Designing a minibinder for a YtkA-like domain

The target, a YtkA-like domain-containing protein from Gemmataceae: MSRVLWSILSIAAIALTGCGSGPKLHPLSGKVLFNDAPVAPKDGEIAFVEFTADKGAGNTSAHLPRGTIGPDGTYTVSTNNQPGIEAGAWTVRVVYNKPDEAGLKKSAYAPPLSLIAAKYSDFGASGFKVTAGPDAPKAPDFKVSSK

The starting binder, a helical protein of 94 residues: MSQYERYKKVLEELKKAEGSDIEEMRKVFKEMVRQAAKMLLEDNLDADIRNIVGYDLQYNAGMSKVVDDLSDEQLKERYRDAIKFLEKFVEALQ

In silico complex, binder last:
């Protein structure tokens, strides 16, 4: 008698009922301000917010939810291409950059040029946190700058 | 068309033009990285897929801006790299 046989039966049972077993996701949206104006990405510019679990506050998610920032500075969060975010505490970073055109002629791996200070793009240094859940569908505005 | 089929089509168009003269390769490469950047921005893919080396939003958006300024030799190198990276990316989308 082996754990493989029981594990196989458990997997089969989960597969038969698995259509409703994914993590519960809650809506989250917000706005990002660059120098007190909504971020408005131009052609070739990339802007998004990204979330990592605040493990110190008990969030054990391994996902990195993200929201692409649109032309009005707003974003809506998704997780694994599904709308929403798991409940709990999250640390946030903001990415806002443009291509290094000269560098890309020299190397496919040339990093992009950040339009915002490096701290805002670092989870540990951004200072941005949010608690997600059914009662918190709107994040506070995230304010970033070049300095 | 599914996400898989859209990115697979980009890969197939790149491979199809790989034996063409250099200016046809440049034209196809520019259009394919432009389309890929648009799709990657809109698709908001899962983090494991986004983190696949060499084929991401930043690469495609950047390449779309510089392709006309690449030398023929740089273009050939970037073209081969894009096929290599996109093959891994498409497999991950299955």

The site included strands bearing the target's I46, E50, R66 and T68, a loop around its N81, and a short helix containing its E101, L104 and K105, followed by a loop with its A108, Y109 and P112. All structures and binding effects here were computed, and none has been tested experimentally. Each mutant was made from the current lead, the best design up to that point, and compared with it. Residues belong to the binder unless identified as the target's.

Think of L57F with Q58R as a large predicted downgrade to binding. In helix 3, L57 and Q58 had both rested on target I46, and Q58 had also touched target P112 and hydrogen-bonded to target N97. The mutant had no reliable placement, perhaps because the bigger side chains crowded this patch.

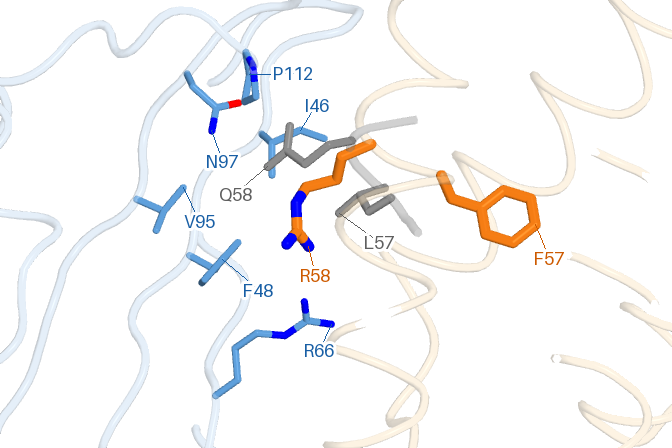
L57F and Q58R overlaid on the earlier pose near target I46, N97 and P112, with old side chains gray, new ones orange and target residues blue. Each close-up shows one of several predicted models, with close polar atoms joined by dashes; the text counts only contacts that most of the models share.

So, Y59F with V66I versus the current lead: the mutant was predicted to bind tighter, and it became the lead. Both helix 3 positions kept their partners, F59 on target A108 and I66 on target E101 and L104, although D69 loosened from target K105. Dropping a hydroxyl and adding a carbon may have suited these largely nonpolar contacts, but neither mutation was tested alone.

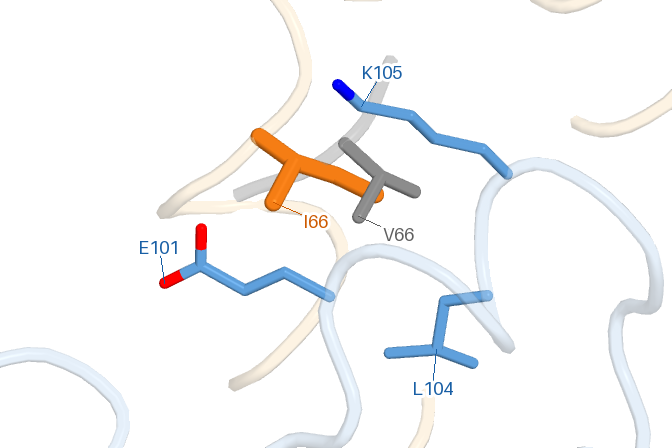
V66I beside target E101, L104 and K105.

A47S with R78H was a large predicted loss for binding. A47, in a loop, had only grazed target L64. R78, in helix 4, had hydrogen-bonded to the backbone of target K105 and lain across target S107 and A108. No dependable pose emerged, possibly because histidine lacks arginine's reach.

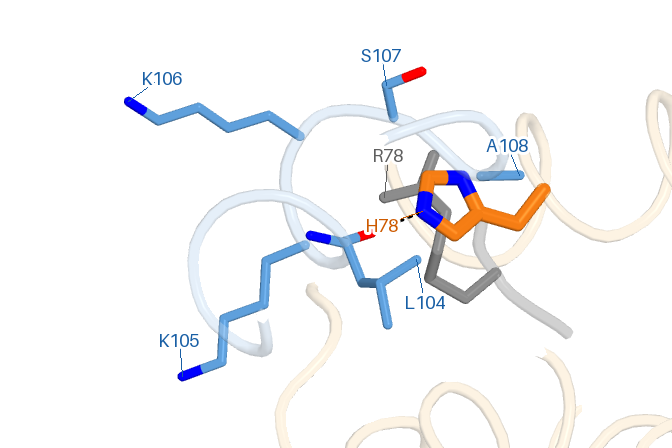
R78H beside target residues L104 to A108.

There was reason to expect that D69W with R78H would make binding much weaker. D69, in helix 3, had scarcely touched target K105, and this mutant also found no clear pose. The shared R78H was the natural suspect, though the bulky tryptophan could have contributed.

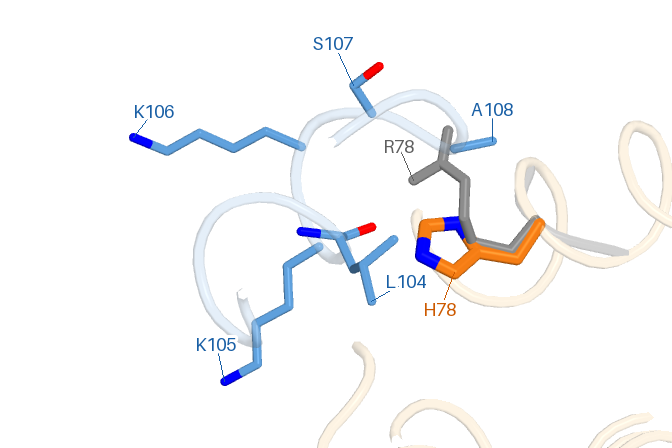
R78H overlaid on the earlier pose near target residues L104 to A108.

Think of S20L with R78Y as a predicted downgrade. Loop position 20 made no lasting contact in either form. Y78 still lay on target S107 and A108 and hydrogen-bonded to their backbone and that of target L104. However, the binder shifted, parting L57 from target I46, Q58 from target P112 and M63 from target L104. Tyrosine apparently satisfied the backbone at the expense of packing elsewhere.

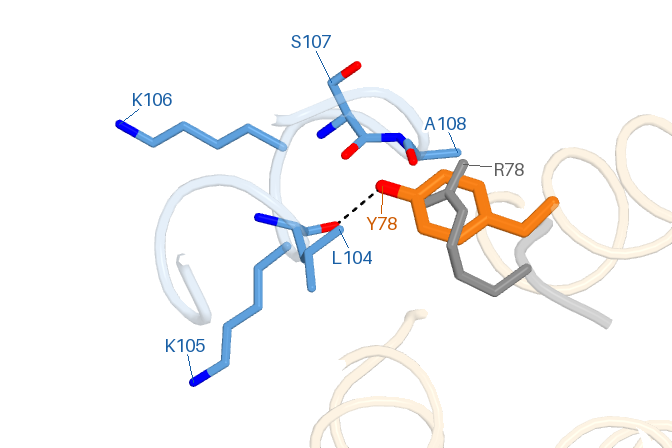
R78Y beside target residues L104 to A108.

So, R50A with L70N versus the current lead: modelled binding was far weaker, with no trustworthy pose. R50, in helix 3, had formed a salt bridge with target E50 despite lying against target R66, and loop residue L70 had leaned on target K105. Alanine cannot pair with an acid and asparagine offers little nonpolar surface, so either could have been responsible.

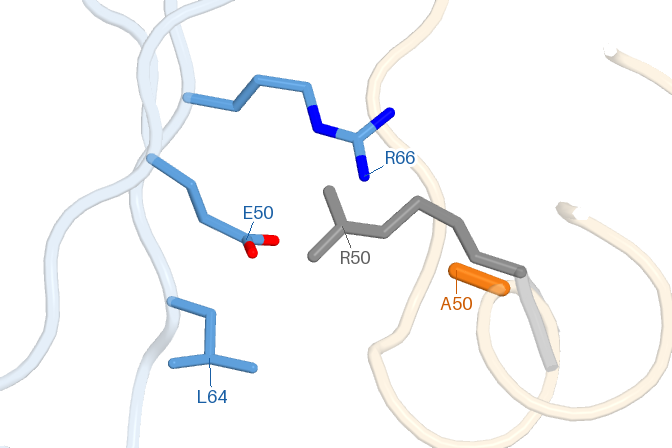
R50A overlaid on the earlier pose near target E50, L64 and R66.

The combination of Q3Y, E42N and Y55F was a predicted gain for binding and became the lead. In helix 1, Q3 had only brushed target N81, whereas Y3 packed against it and formed a hydrogen bond. N42 gave up the glutamate's faint touch on target N81, and position 55 made no steady contact either way. The new ring contact was the likeliest benefit, offsetting a lost backbone hydrogen bond from N44 to target N81.

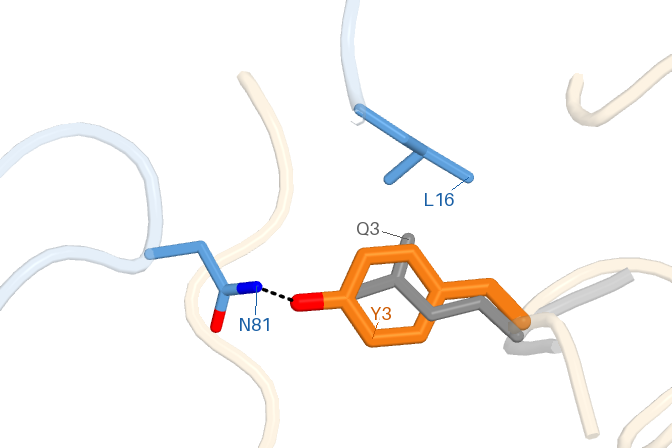
Q3Y near target L16 and N81, with the old binder overlaid on the new pose.

There was reason to expect that E23K, Q58Y and D69E together would weaken binding greatly. E23 had made no regular contact and D69 hardly any, while Q58 had sat against target I46 and P112. The mutant could not be placed with confidence, and a rigid ring at 58 seemed the most plausible cause.

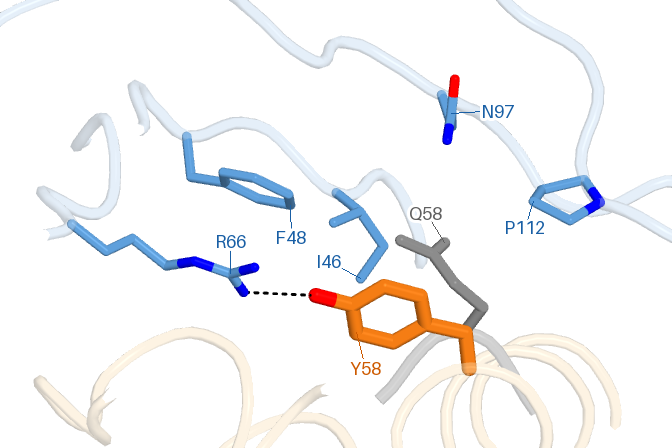
Q58Y beside target I46, F48, N97 and P112.

Think of M63V with Q94H as a large downgrade in predicted binding. Q94, at the chain's end, had no steady partner, but M63 in helix 3 had packed against target L104. No convincing pose remained, suggesting that short, branched valine could not replace flexible methionine.

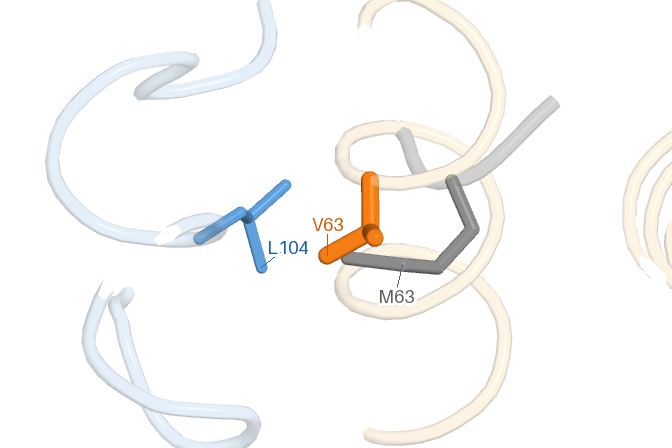
M63V overlaid on the earlier pose near target L104.

So, A61K with E91L versus the current lead: the mutant was expected to bind far more weakly. A61, in helix 3, had touched target I46, and lysine kept that contact while adding target G44. Position 91 stayed out of the interface. The contacts did not explain the drop.

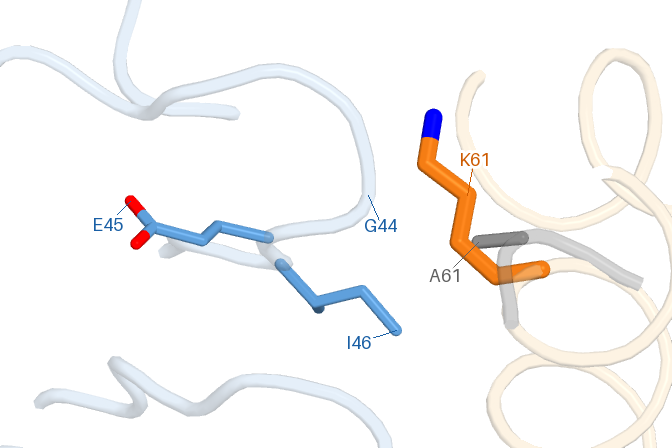
A61K beside target G44, E45 and I46.

A61L with F85V was a large computed loss for binding. L61 still met target I46, but in helix 4, V85 barely reached target Y109, where phenylalanine had covered both it and target A108. The binder moved, and Y3 left target N81 while L41 stopped packing on target T68. Added bulk at 61, lost bulk at 85, or both may have tipped it.

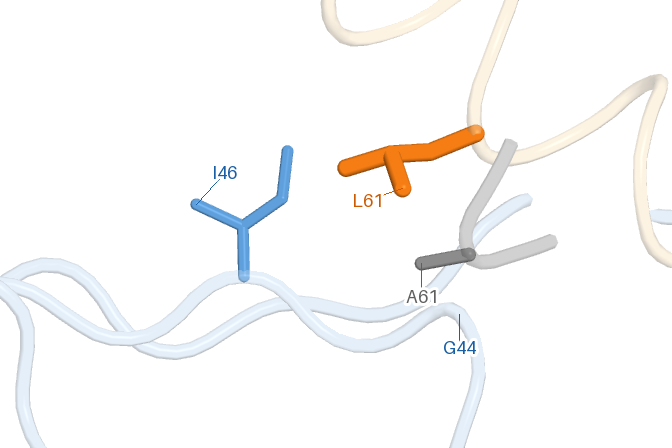
A61L beside target G44 and I46.

There was reason to expect that Y3F, D48S and Q58Y would together make binding much weaker. F3 stayed on target N81 without the hydrogen bond, and position 48 had no stable contact. Y58 traded target I46 and P112 for target A108, in a shifted pose that broke the salt bridge from R50 to target E50 and pulled L57 off target I46. Tyrosine again seemed a poor fit at 58.

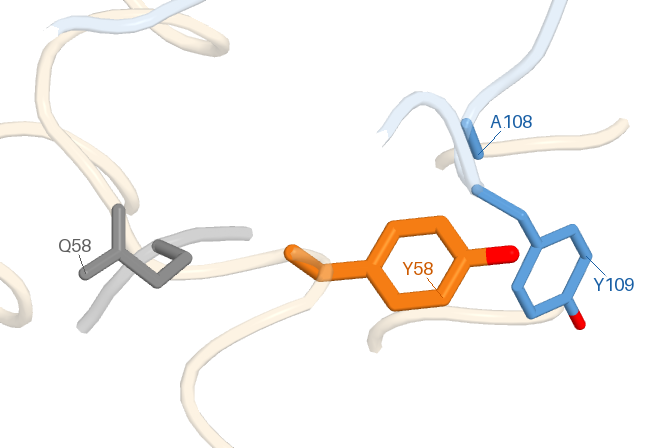
Q58Y near target A108 and Y109, with the old binder overlaid on the new pose.

Think of L41M with Q58F as a steep predicted downgrade. L41, in helix 2, had packed on target T68 and hydrogen-bonded to it through the backbone. The mutant had no reliable pose. L41M may have mattered, but a ring without a hydroxyl evidently offered no rescue where Q58 had met target I46 and P112.

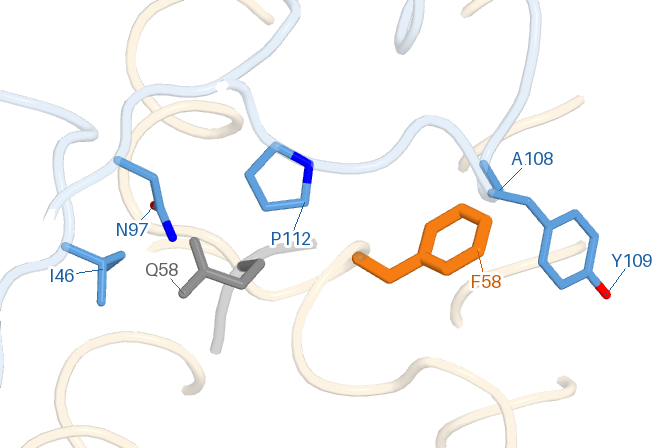
Q58F overlaid on the earlier pose near target I46, N97 and P112.

So, A61W, E87W and E91I versus the current lead: predicted binding was weaker. Positions 87 and 91 stayed clear of the target. W61 left target I46 for target D43 and G44, and the displaced binder lost the contacts of Y3 with target N81. New contacts by L41 and Q58 apparently did not compensate. Still, this mutant fared less badly than those with lysine or leucine at 61, so size was not the whole story.

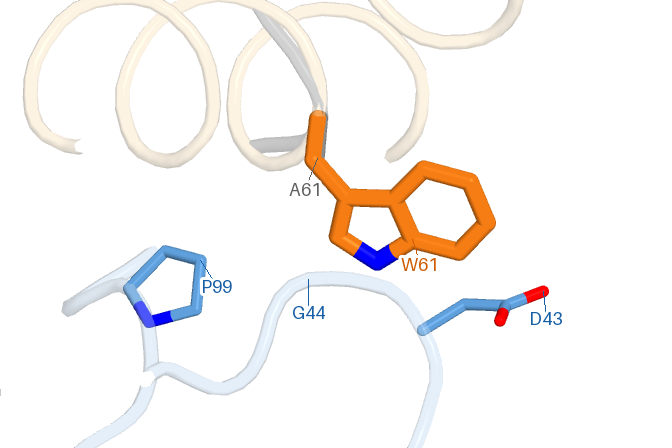
A61W near target D43, G44 and P99, with the old binder overlaid on the new pose.

N44S with Q58K was a large predicted loss for binding, leaving no credible pose. Loop residue N44 had hydrogen-bonded to target S78, including its backbone, which shorter serine might not reach. Lysine at 58 also put a charge beside nonpolar target I46 and P112, so the blame could not be divided.

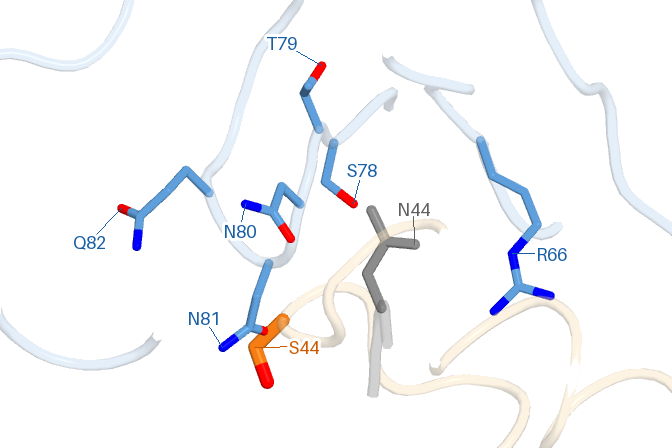
N44S overlaid on the earlier pose near target S78, T79, N80 and N81.

There was reason to expect that K15Y with M63S would sharply weaken binding. K15, in helix 1, had no consistent partner, whereas M63 had rested on target L104. The pose became uncertain, as it had with valine, supporting a need for a long nonpolar side chain at 63.

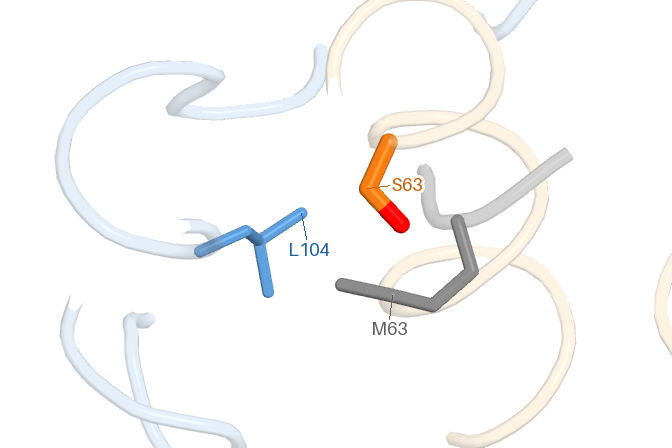
M63S overlaid on the earlier pose near target L104.

Think of Y3F with V53Q as a predicted upgrade, which became the lead. F3 kept its packing on target N81, so the tyrosine's hydrogen bond appeared dispensable. In helix 3, V53 had touched target Y109, whereas Q53 only skimmed target R66. N44 gained a backbone hydrogen bond to target N81 and K65 packed on target P99, while Q58 left target I46 and K65 lost a salt bridge to target E101. This mixed exchange did not clearly explain the gain.

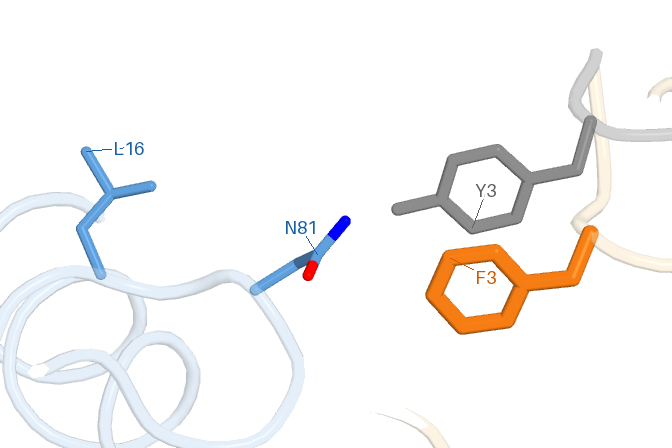
Y3F near target L16 and N81.

That mutant was the best overall. It carried Q3F, E42N, V53Q, Y55F, Y59F and V66I, had a confidently modelled interface, and was predicted to bind far better than the starting design.

The final sequence: MSFYERYKKVLEELKKAEGSDIEEMRKVFKEMVRQAAKMLLNDNLDADIRNIQGFDLQFNAGMSKIVDDLSDEQLKERYRDAIKFLEKFVEALQ

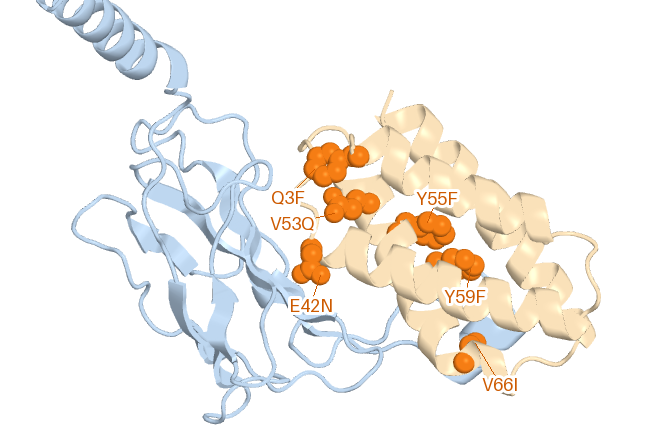
The final complex, with the target pale blue, the binder pale orange and side chains that differ from the start as orange spheres.

Because mutations always came in groups, the preferences at single positions are inferences. The predictions favor nonpolar packing along helix 3: L57 and a small A61 on target I46, a long M63 and I66 on target L104, and F59 on target A108, with F55 and F85 against target Y109. They favor an aromatic ring at 3 on target N81, with no need for a hydroxyl. Around these, they favor keeping L41 on target T68, N44 hydrogen-bonded to target S78, R50 paired with target E50, Q58 beside target P112, and R78 reaching the target's backbone from L104 to K106. They disfavor rings or positive charges at 58, enlarging 61, shortening 63, histidine or tyrosine at 78, and new contacts that come at the price of shifting the binder off its existing ones.